# A helical minibinder for a DUF3368 domain protein

Target sequence: MVNSSPLILLGRIERLSLLQKLCAELVIPVAVAAEIRAGLQADAAQNWLNDKGATYIRALKKSDEIVTAWDLGAGESEVLTWARSHAGYEAIVDDRAARDCAYALRIPIRGTLGVILLAKKEGLVPRAAPLFHELRNVGWHIHPEVLEMGCKLAGESLE

Starting binder sequence: MSEEVLAYIREAARLIREYEKAGSSERRRIIEEIEEVLRRLAKAANSPEARATFRELLGRYRRIKRELRQ

Predicted structure:
Amino acid sequence: MVNSSPLILLGRIERLSLLQKLCAELVIPVAVAAEIRAGLQADAAQNWLNDKGATYIRALKKSDEIVTAWDLGAGESEVLTWARSHAGYEAIVDDRAARDCAYALRIPIRGTLGVILLAKKEGLVPRAAPLFHELRNVGWHIHPEVLEMGCKLAGESLE
Amino acid sequence: MSEEVLAYIREAARLIREYEKAGSSERRRIIEEIEEVLRRLAKAANSPEARATFRELLGRYRRIKRELRQ
């Protein structure tokens, strides 16, 4: 299950195919699709979602009361609810409140940084650090210490 | 999970979001409200998930309080 922020960010660096290659089953909640389509910008994520990404959109019928109590966005609530109730799924989220919710409830999660690290580990990209720099250039707001740790985990220098 | 515990979680989450959007003049009042709700949640939390949620929300409160002192 993928939230809006990872889709938008990976779209801006032209790397949405990484999700398709890394996920055994890629699922996008209807609420996430609506958030991306409501955006004011003609965005790579919007275009992908209207074409290749359309097949991954799925409606969810239930809410998880404790997840919704965290006062998250609708997309984040649906992503976390699905991952909590479906073994084998991860929630792909970047927001701090969403990650804190997942830690409290033992929901498996991965951020955009984690997607890039996995892609390098699987041989889909030769280096992670250039992608981290591209992400920052398109609006990825991450603490410099986390960026340094990400490059260290990838075995790369920041330059 | 009891309705009382869920209500406290909702209120704490709402207040933290309100704090993040608030100007400096209102932040001190909002952080005091967060403290009170967290005290009530700590007393009411009776399940592993409720206690884990409290711990995470308490951690956010402590970070916010540290920032306010700066």

The target was a DUF3368 domain-containing protein from unclassified Anaerolineae, and the binder a three-helix design of 70 residues. The site comprised the target's helical residues E65, I66, A69, W70, R84, R96, A97, D100, Y103, A104 and L105, with D71, L72 and D95 in loops. All structures and binding effects here were computed, and none was measured.

Each trial edited the best design so far, the incumbent. Every residue named below with a number under 65 is the binder's, and the rest are the target's.

## Helices 2 and 3

The starting design had no reliable pose, so its contacts were unknown. Trial 1 changed E to R at position 32, in helix 2. Predicted binding was about the same, and the edit was dropped. The binder still could not be placed with confidence.

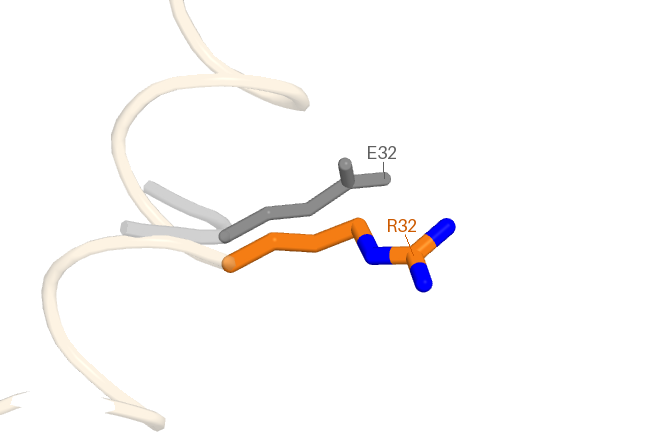
E to R at position 32, with the old side chain gray and the new one orange; target residues, blue in these close-ups, are too distant to appear. Here and below, any dashes link polar atoms that lie close in one sampled model; the text counts only contacts that most of the models share.

Trial 2 changed R to E at position 63, in helix 3. This design was expected to be a stronger binder and became the incumbent. It had a defined pose, with E63 forming a salt bridge to the target's R96. Replacing a positive charge with a negative one opposite that arginine probably helped the helix settle.

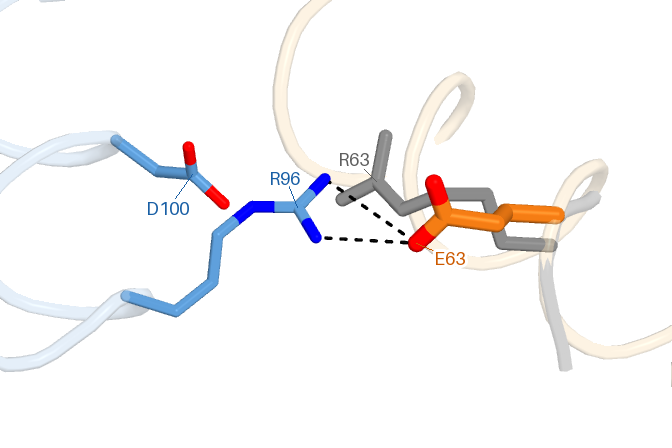
R to E at position 63, with target R96 and D100.

Trial 3 changed E to R at position 56, where the glutamate lay against A104 and near the like charge of D100. Predicted binding held level, so E56 stayed. The arginine made a salt bridge to D100 and packed against D100, Y103 and A104. The contacts did not explain why this brought no gain.

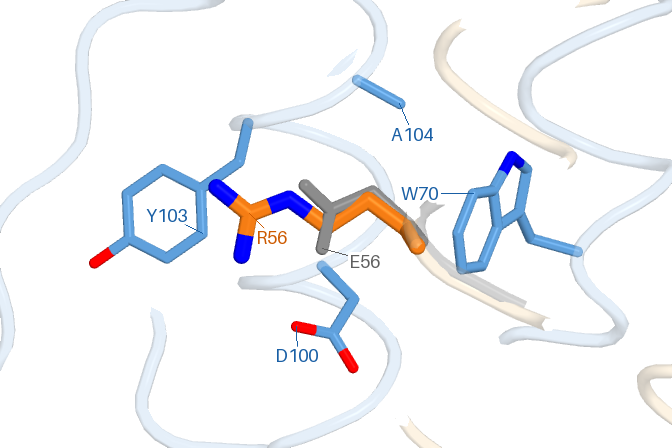
E to R at position 56, with target W70, D100, Y103 and A104.

Trial 4 changed A to G at position 52 and T to S at position 53, which had rested on A104 and W70 respectively. Predicted binding was essentially unchanged, and neither edit was kept. G52 only grazed A104, while S53 stayed against W70 and hydrogen-bonded to it. The binder's I9 also picked up I66 and W70, and E49 reached I66. Gains and losses may have cancelled.

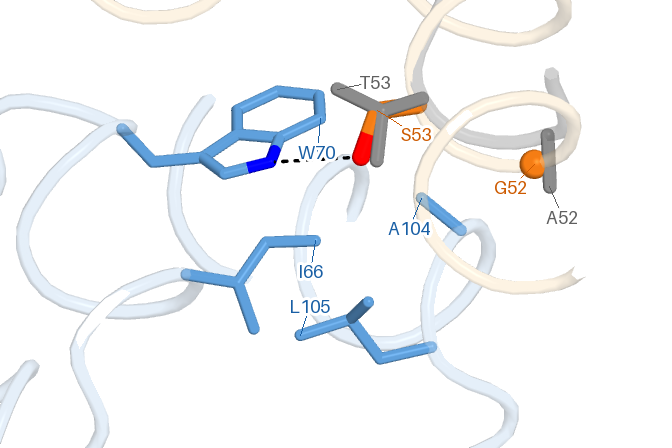
T to S at position 53 and A to G at position 52, with target I66, W70, A104 and L105.

## Helix 1 and its neighbors on helix 3

Trial 5 changed R to L at position 17, in helix 1. The arginine had formed salt bridges with D71 and D95 and a hydrogen bond to the D71 backbone. Predicted binding fell sharply, and the edit was rejected. No convincing pose remained, presumably because leucine could supply none of those polar interactions.

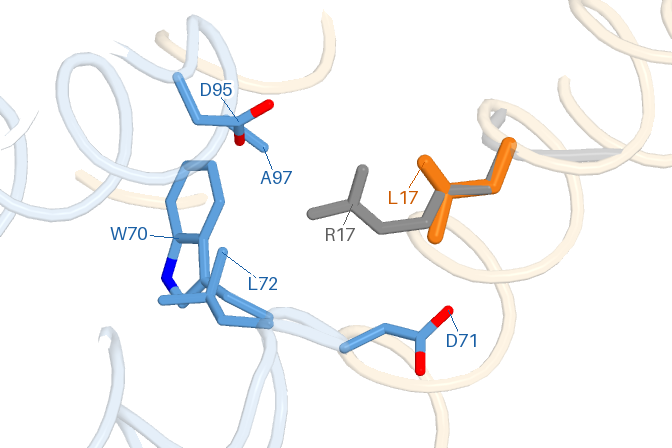
R to L at position 17, overlaid on the incumbent's pose, with target D71 and D95.

Trial 6 changed E to R at position 3, which had no stable contact, and R to E at position 60, which sat near the like charge of R96. The variant was expected to be a much weaker binder and was discarded. Its placement became uncertain, although E60 looked like a natural partner for R96. The contacts offered no explanation, and either edit could have been responsible.

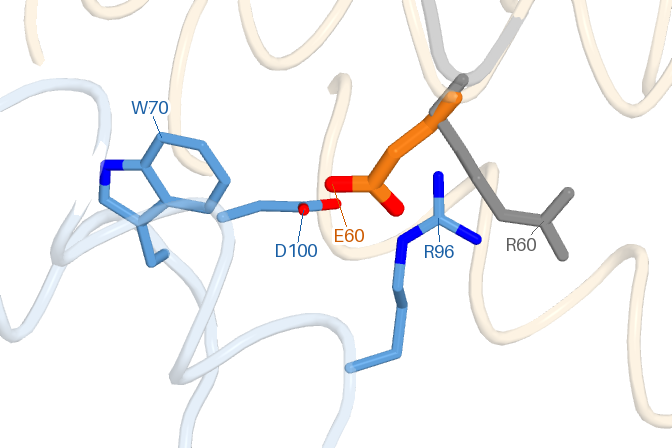
R to E at position 60, overlaid on the incumbent's pose, with target W70, R96 and D100.

Trial 7 changed R to Y at position 14, where the arginine only brushed D71. Predicted binding was greatly reduced, so R14 stayed. The pose was lost, suggesting that a positive charge near this acidic loop mattered more than the slight contact implied, or that the ring fitted poorly.

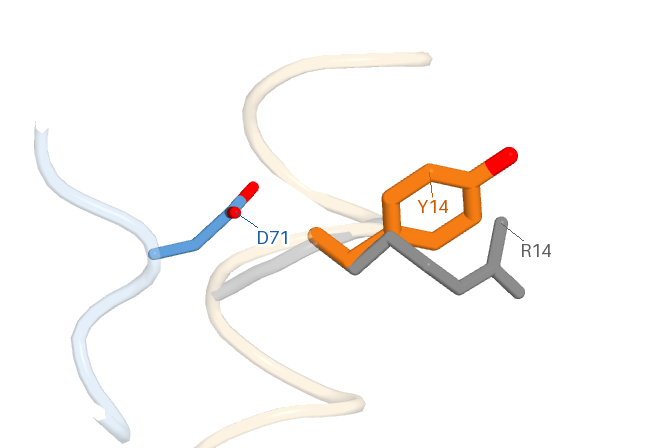
R to Y at position 14, overlaid on the incumbent's pose, with target D71.

Trial 8 changed M to F at position 1, L to I at position 6, T to S at position 53 and E to K at position 63. M1 had packed against I66, L6 against E65 and I66, and T53 against W70, while E63 paired with R96. A far weaker binder was predicted, and the set was dropped. There was no dependable pose. Restoring a positive charge opposite R96 was a plausible cause, though it was not isolated.

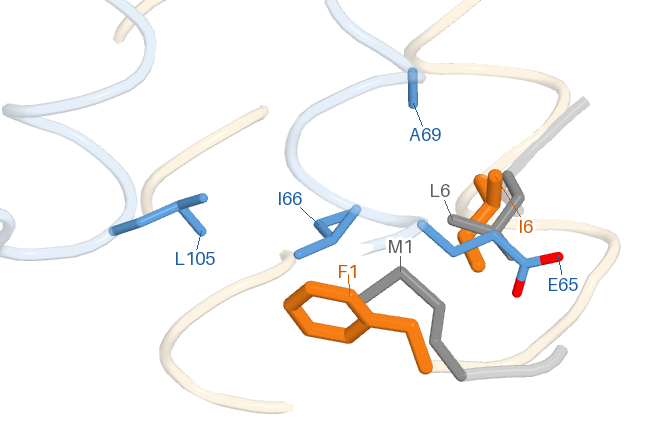
L to I at position 6 and M to F at position 1, with target E65, I66, A69 and L105.

Trial 9 changed A to D at position 13, where the methyl group lay against W70. Predicted binding dropped steeply, and the alanine was retained. The model no longer settled on a pose. A carboxylate pressed against tryptophan would probably shed water without compensation, and the acidic loop nearby could repel it.

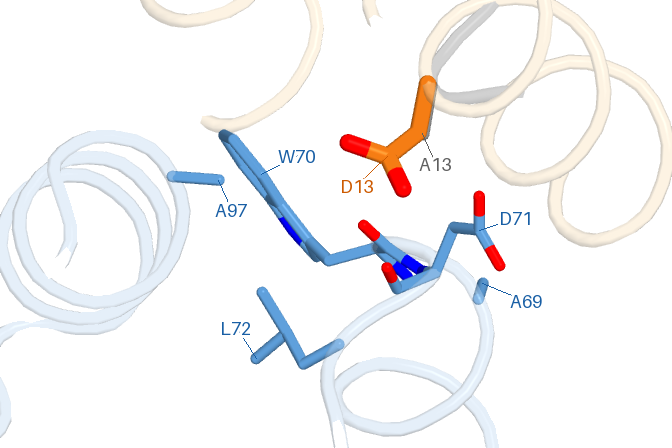
A to D at position 13, overlaid on the incumbent's pose, with target W70, D71 and L72.

Trial 10 changed E to F at position 3, A to P at position 13, R to E at position 14 and R to K at position 17. E3 had no lasting contact, A13 touched W70, R14 grazed D71, and R17 bridged D71 and D95. This variant was expected to bind far more weakly and was set aside. It lacked a credible pose. Proline could have broken the helix and E14 could have repelled D71, but the effects could not be separated.

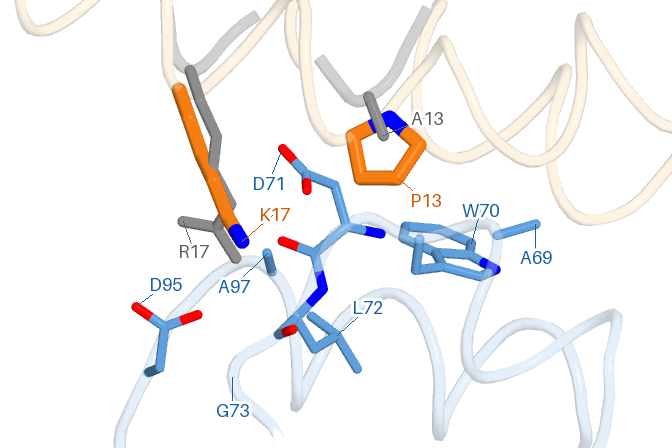
R to K at position 17 and A to P at position 13, overlaid on the incumbent's pose, with target W70, D71 and D95.

## The surface around I66 and W70

Trial 11 changed E to D at position 49, in helix 3, where the glutamate paired with R84 and packed against L105. Predicted binding improved, making this the incumbent. D49 preserved both contacts. In helix 1, I9 gained contact with I66, and R10 made a backbone-to-backbone hydrogen bond with A69. The shorter acid may have let the binder seat more closely.

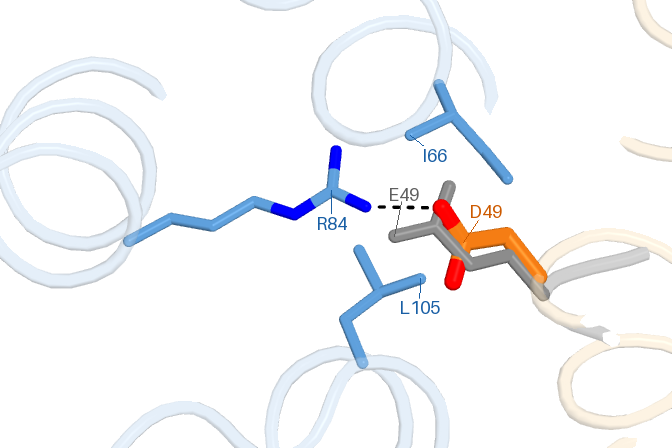
E to D at position 49, with target I66, R84 and L105.

Trial 12 changed A to V at position 50, which just reached I66. Predicted binding hardly moved, and the edit was not adopted. Valine also only skimmed I66, so its extra bulk apparently added little packing.

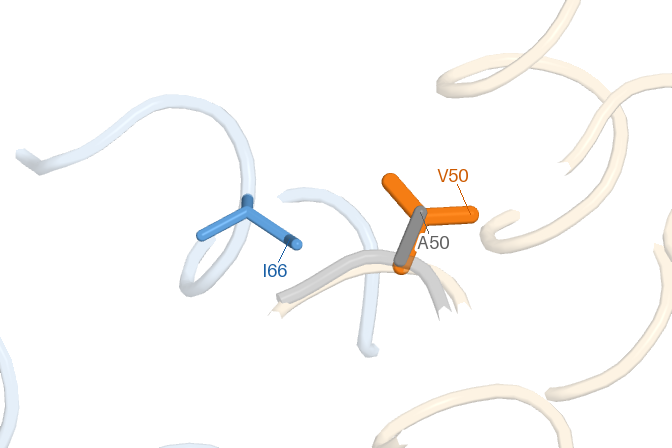
A to V at position 50, with target I66.

Trial 13 changed L to E at position 6, R to Q at position 10, T to E at position 53 and R to K at position 60. L6 had packed against E65 and I66, R10 had touched and backbone-bonded to A69, T53 lay on W70, and R60 was near R96. Predicted binding was much reduced, and the incumbent stood. No pose was trustworthy. New acids facing I66 and W70 were likely liabilities, though neither was tested alone.

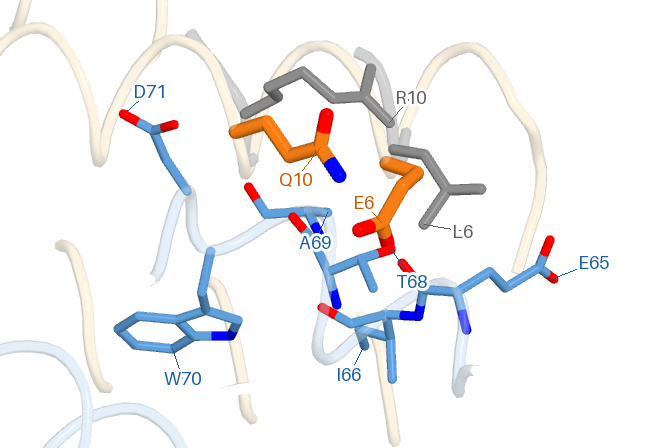
L to E at position 6 and R to Q at position 10, overlaid on the incumbent's pose, with target E65, I66 and A69.

Trial 14 combined A to V at position 50, at the edge of I66, with E to Q at position 56, beside A104 and the like-charged D100. The pair was expected to give a stronger binder, and both edits were carried forward. V50 still made little contact, whereas Q56 hydrogen-bonded to D100 and packed against W70, D100 and A104. Since valine alone had been neutral, glutamine probably drove the gain. Charge relief seemed insufficient, because arginine had not helped in an earlier background; reaching W70 may have made the difference.

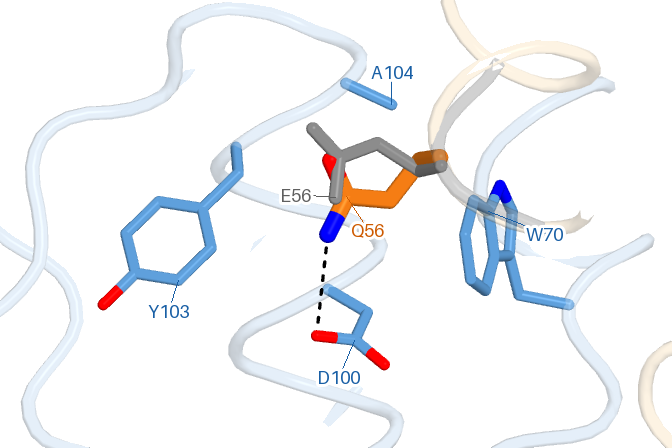
E to Q at position 56, with target W70, D100, Y103 and A104.

## The N-terminus and the contact with A69

Trial 15 changed M to P at position 1, which by then only brushed E65, and E to R at position 18, which had no persistent contact. Predicted binding improved, and both edits entered the incumbent. P1 packed against I66, while I9 lost that contact. R18 did not engage the target, but R14 now packed against D71 and formed a salt bridge with it. Either the new packing or a more positive helix could have helped.

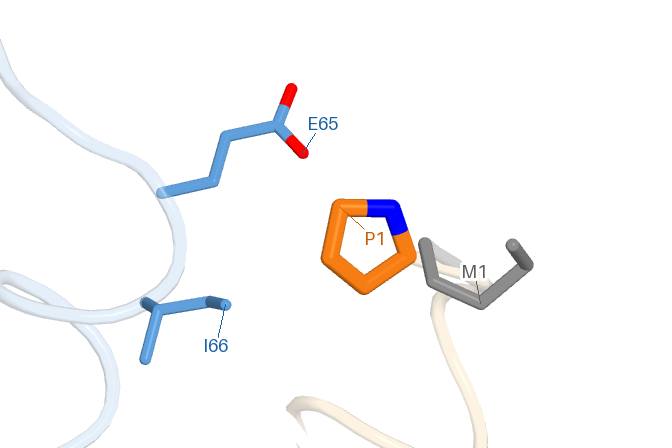
M to P at position 1, with target E65 and I66.

Trial 16 changed I to M at position 9 and R to I at position 10. I9 had packed against A69, and R10 had bonded to it through the backbone. The result was expected to be a far weaker binder and was rejected. The pose became unreliable. Altered packing or a hydrophobic group near D71 might have been the cause, but the contacts did not settle it.

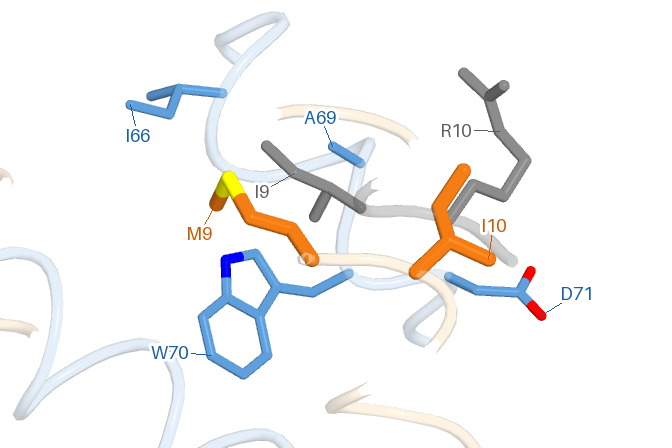
I to M at position 9 and R to I at position 10, with target I66, A69, W70 and D71.

Trial 17 changed V to A at position 5, R to T at position 10, K to P at position 43 and L to M at position 57. V5 and K43 had no regular target contacts, R10 made its backbone bond to A69, and L57 lay against W70. Predicted binding improved, and all four edits were kept. T10 retained the backbone bond, added another hydrogen bond to the A69 backbone and packed against D71. M57 stayed on W70, A5 and P43 remained uninvolved, and P1 lost I66. The threonine hydroxyl was an appealing explanation, but no variant isolated it.

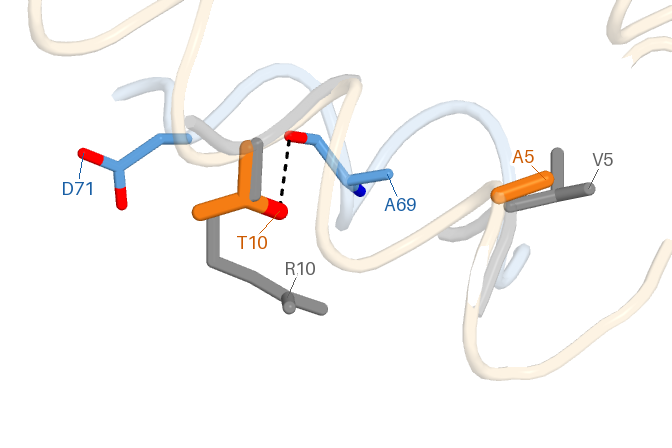
R to T at position 10 and V to A at position 5, with target A69 and D71.

## What the target asks of a binder

The design from trial 17 was the best overall, with a confidently modelled interface and far stronger predicted binding than the start.

Final binder sequence: PSEEALAYITEAARLIRRYEKAGSSERRRIIEEIEEVLRRLAPAANSPDVRATFRQMLGRYREIKRELRQ

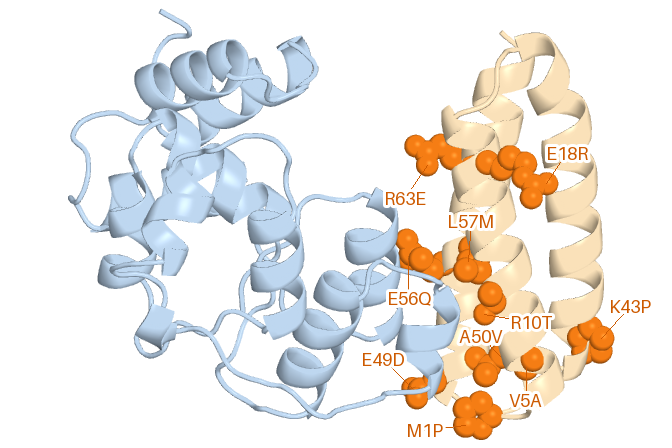
The final complex, with the target pale blue, the binder pale orange and side chains that differ from the start as orange spheres.

The predictions favored uncharged side chains from helices 1 and 3 around the target's W70: I9, a small A13, T53, Q56 and M57. Beside them, L6 covered E65, I66 and A69, and a small, polar T10 bonded to the A69 backbone.

Around that center they favored complementary charges: arginines at binder positions 14 and 17 for D71 and D95, a short acid at 49 for R84, and glutamate at 63 for R96. Charge matching was not a sufficient guide, however, as arginine at 56 gained nothing and R60 remained beside R96 in the best design.

The clearest things to avoid, on these predictions, were an acid at position 13 and replacing R14 or R17 with a bulky uncharged residue. Acids at 6 and 53 and proline within helix 1 were also suspect, though they appeared only alongside other edits.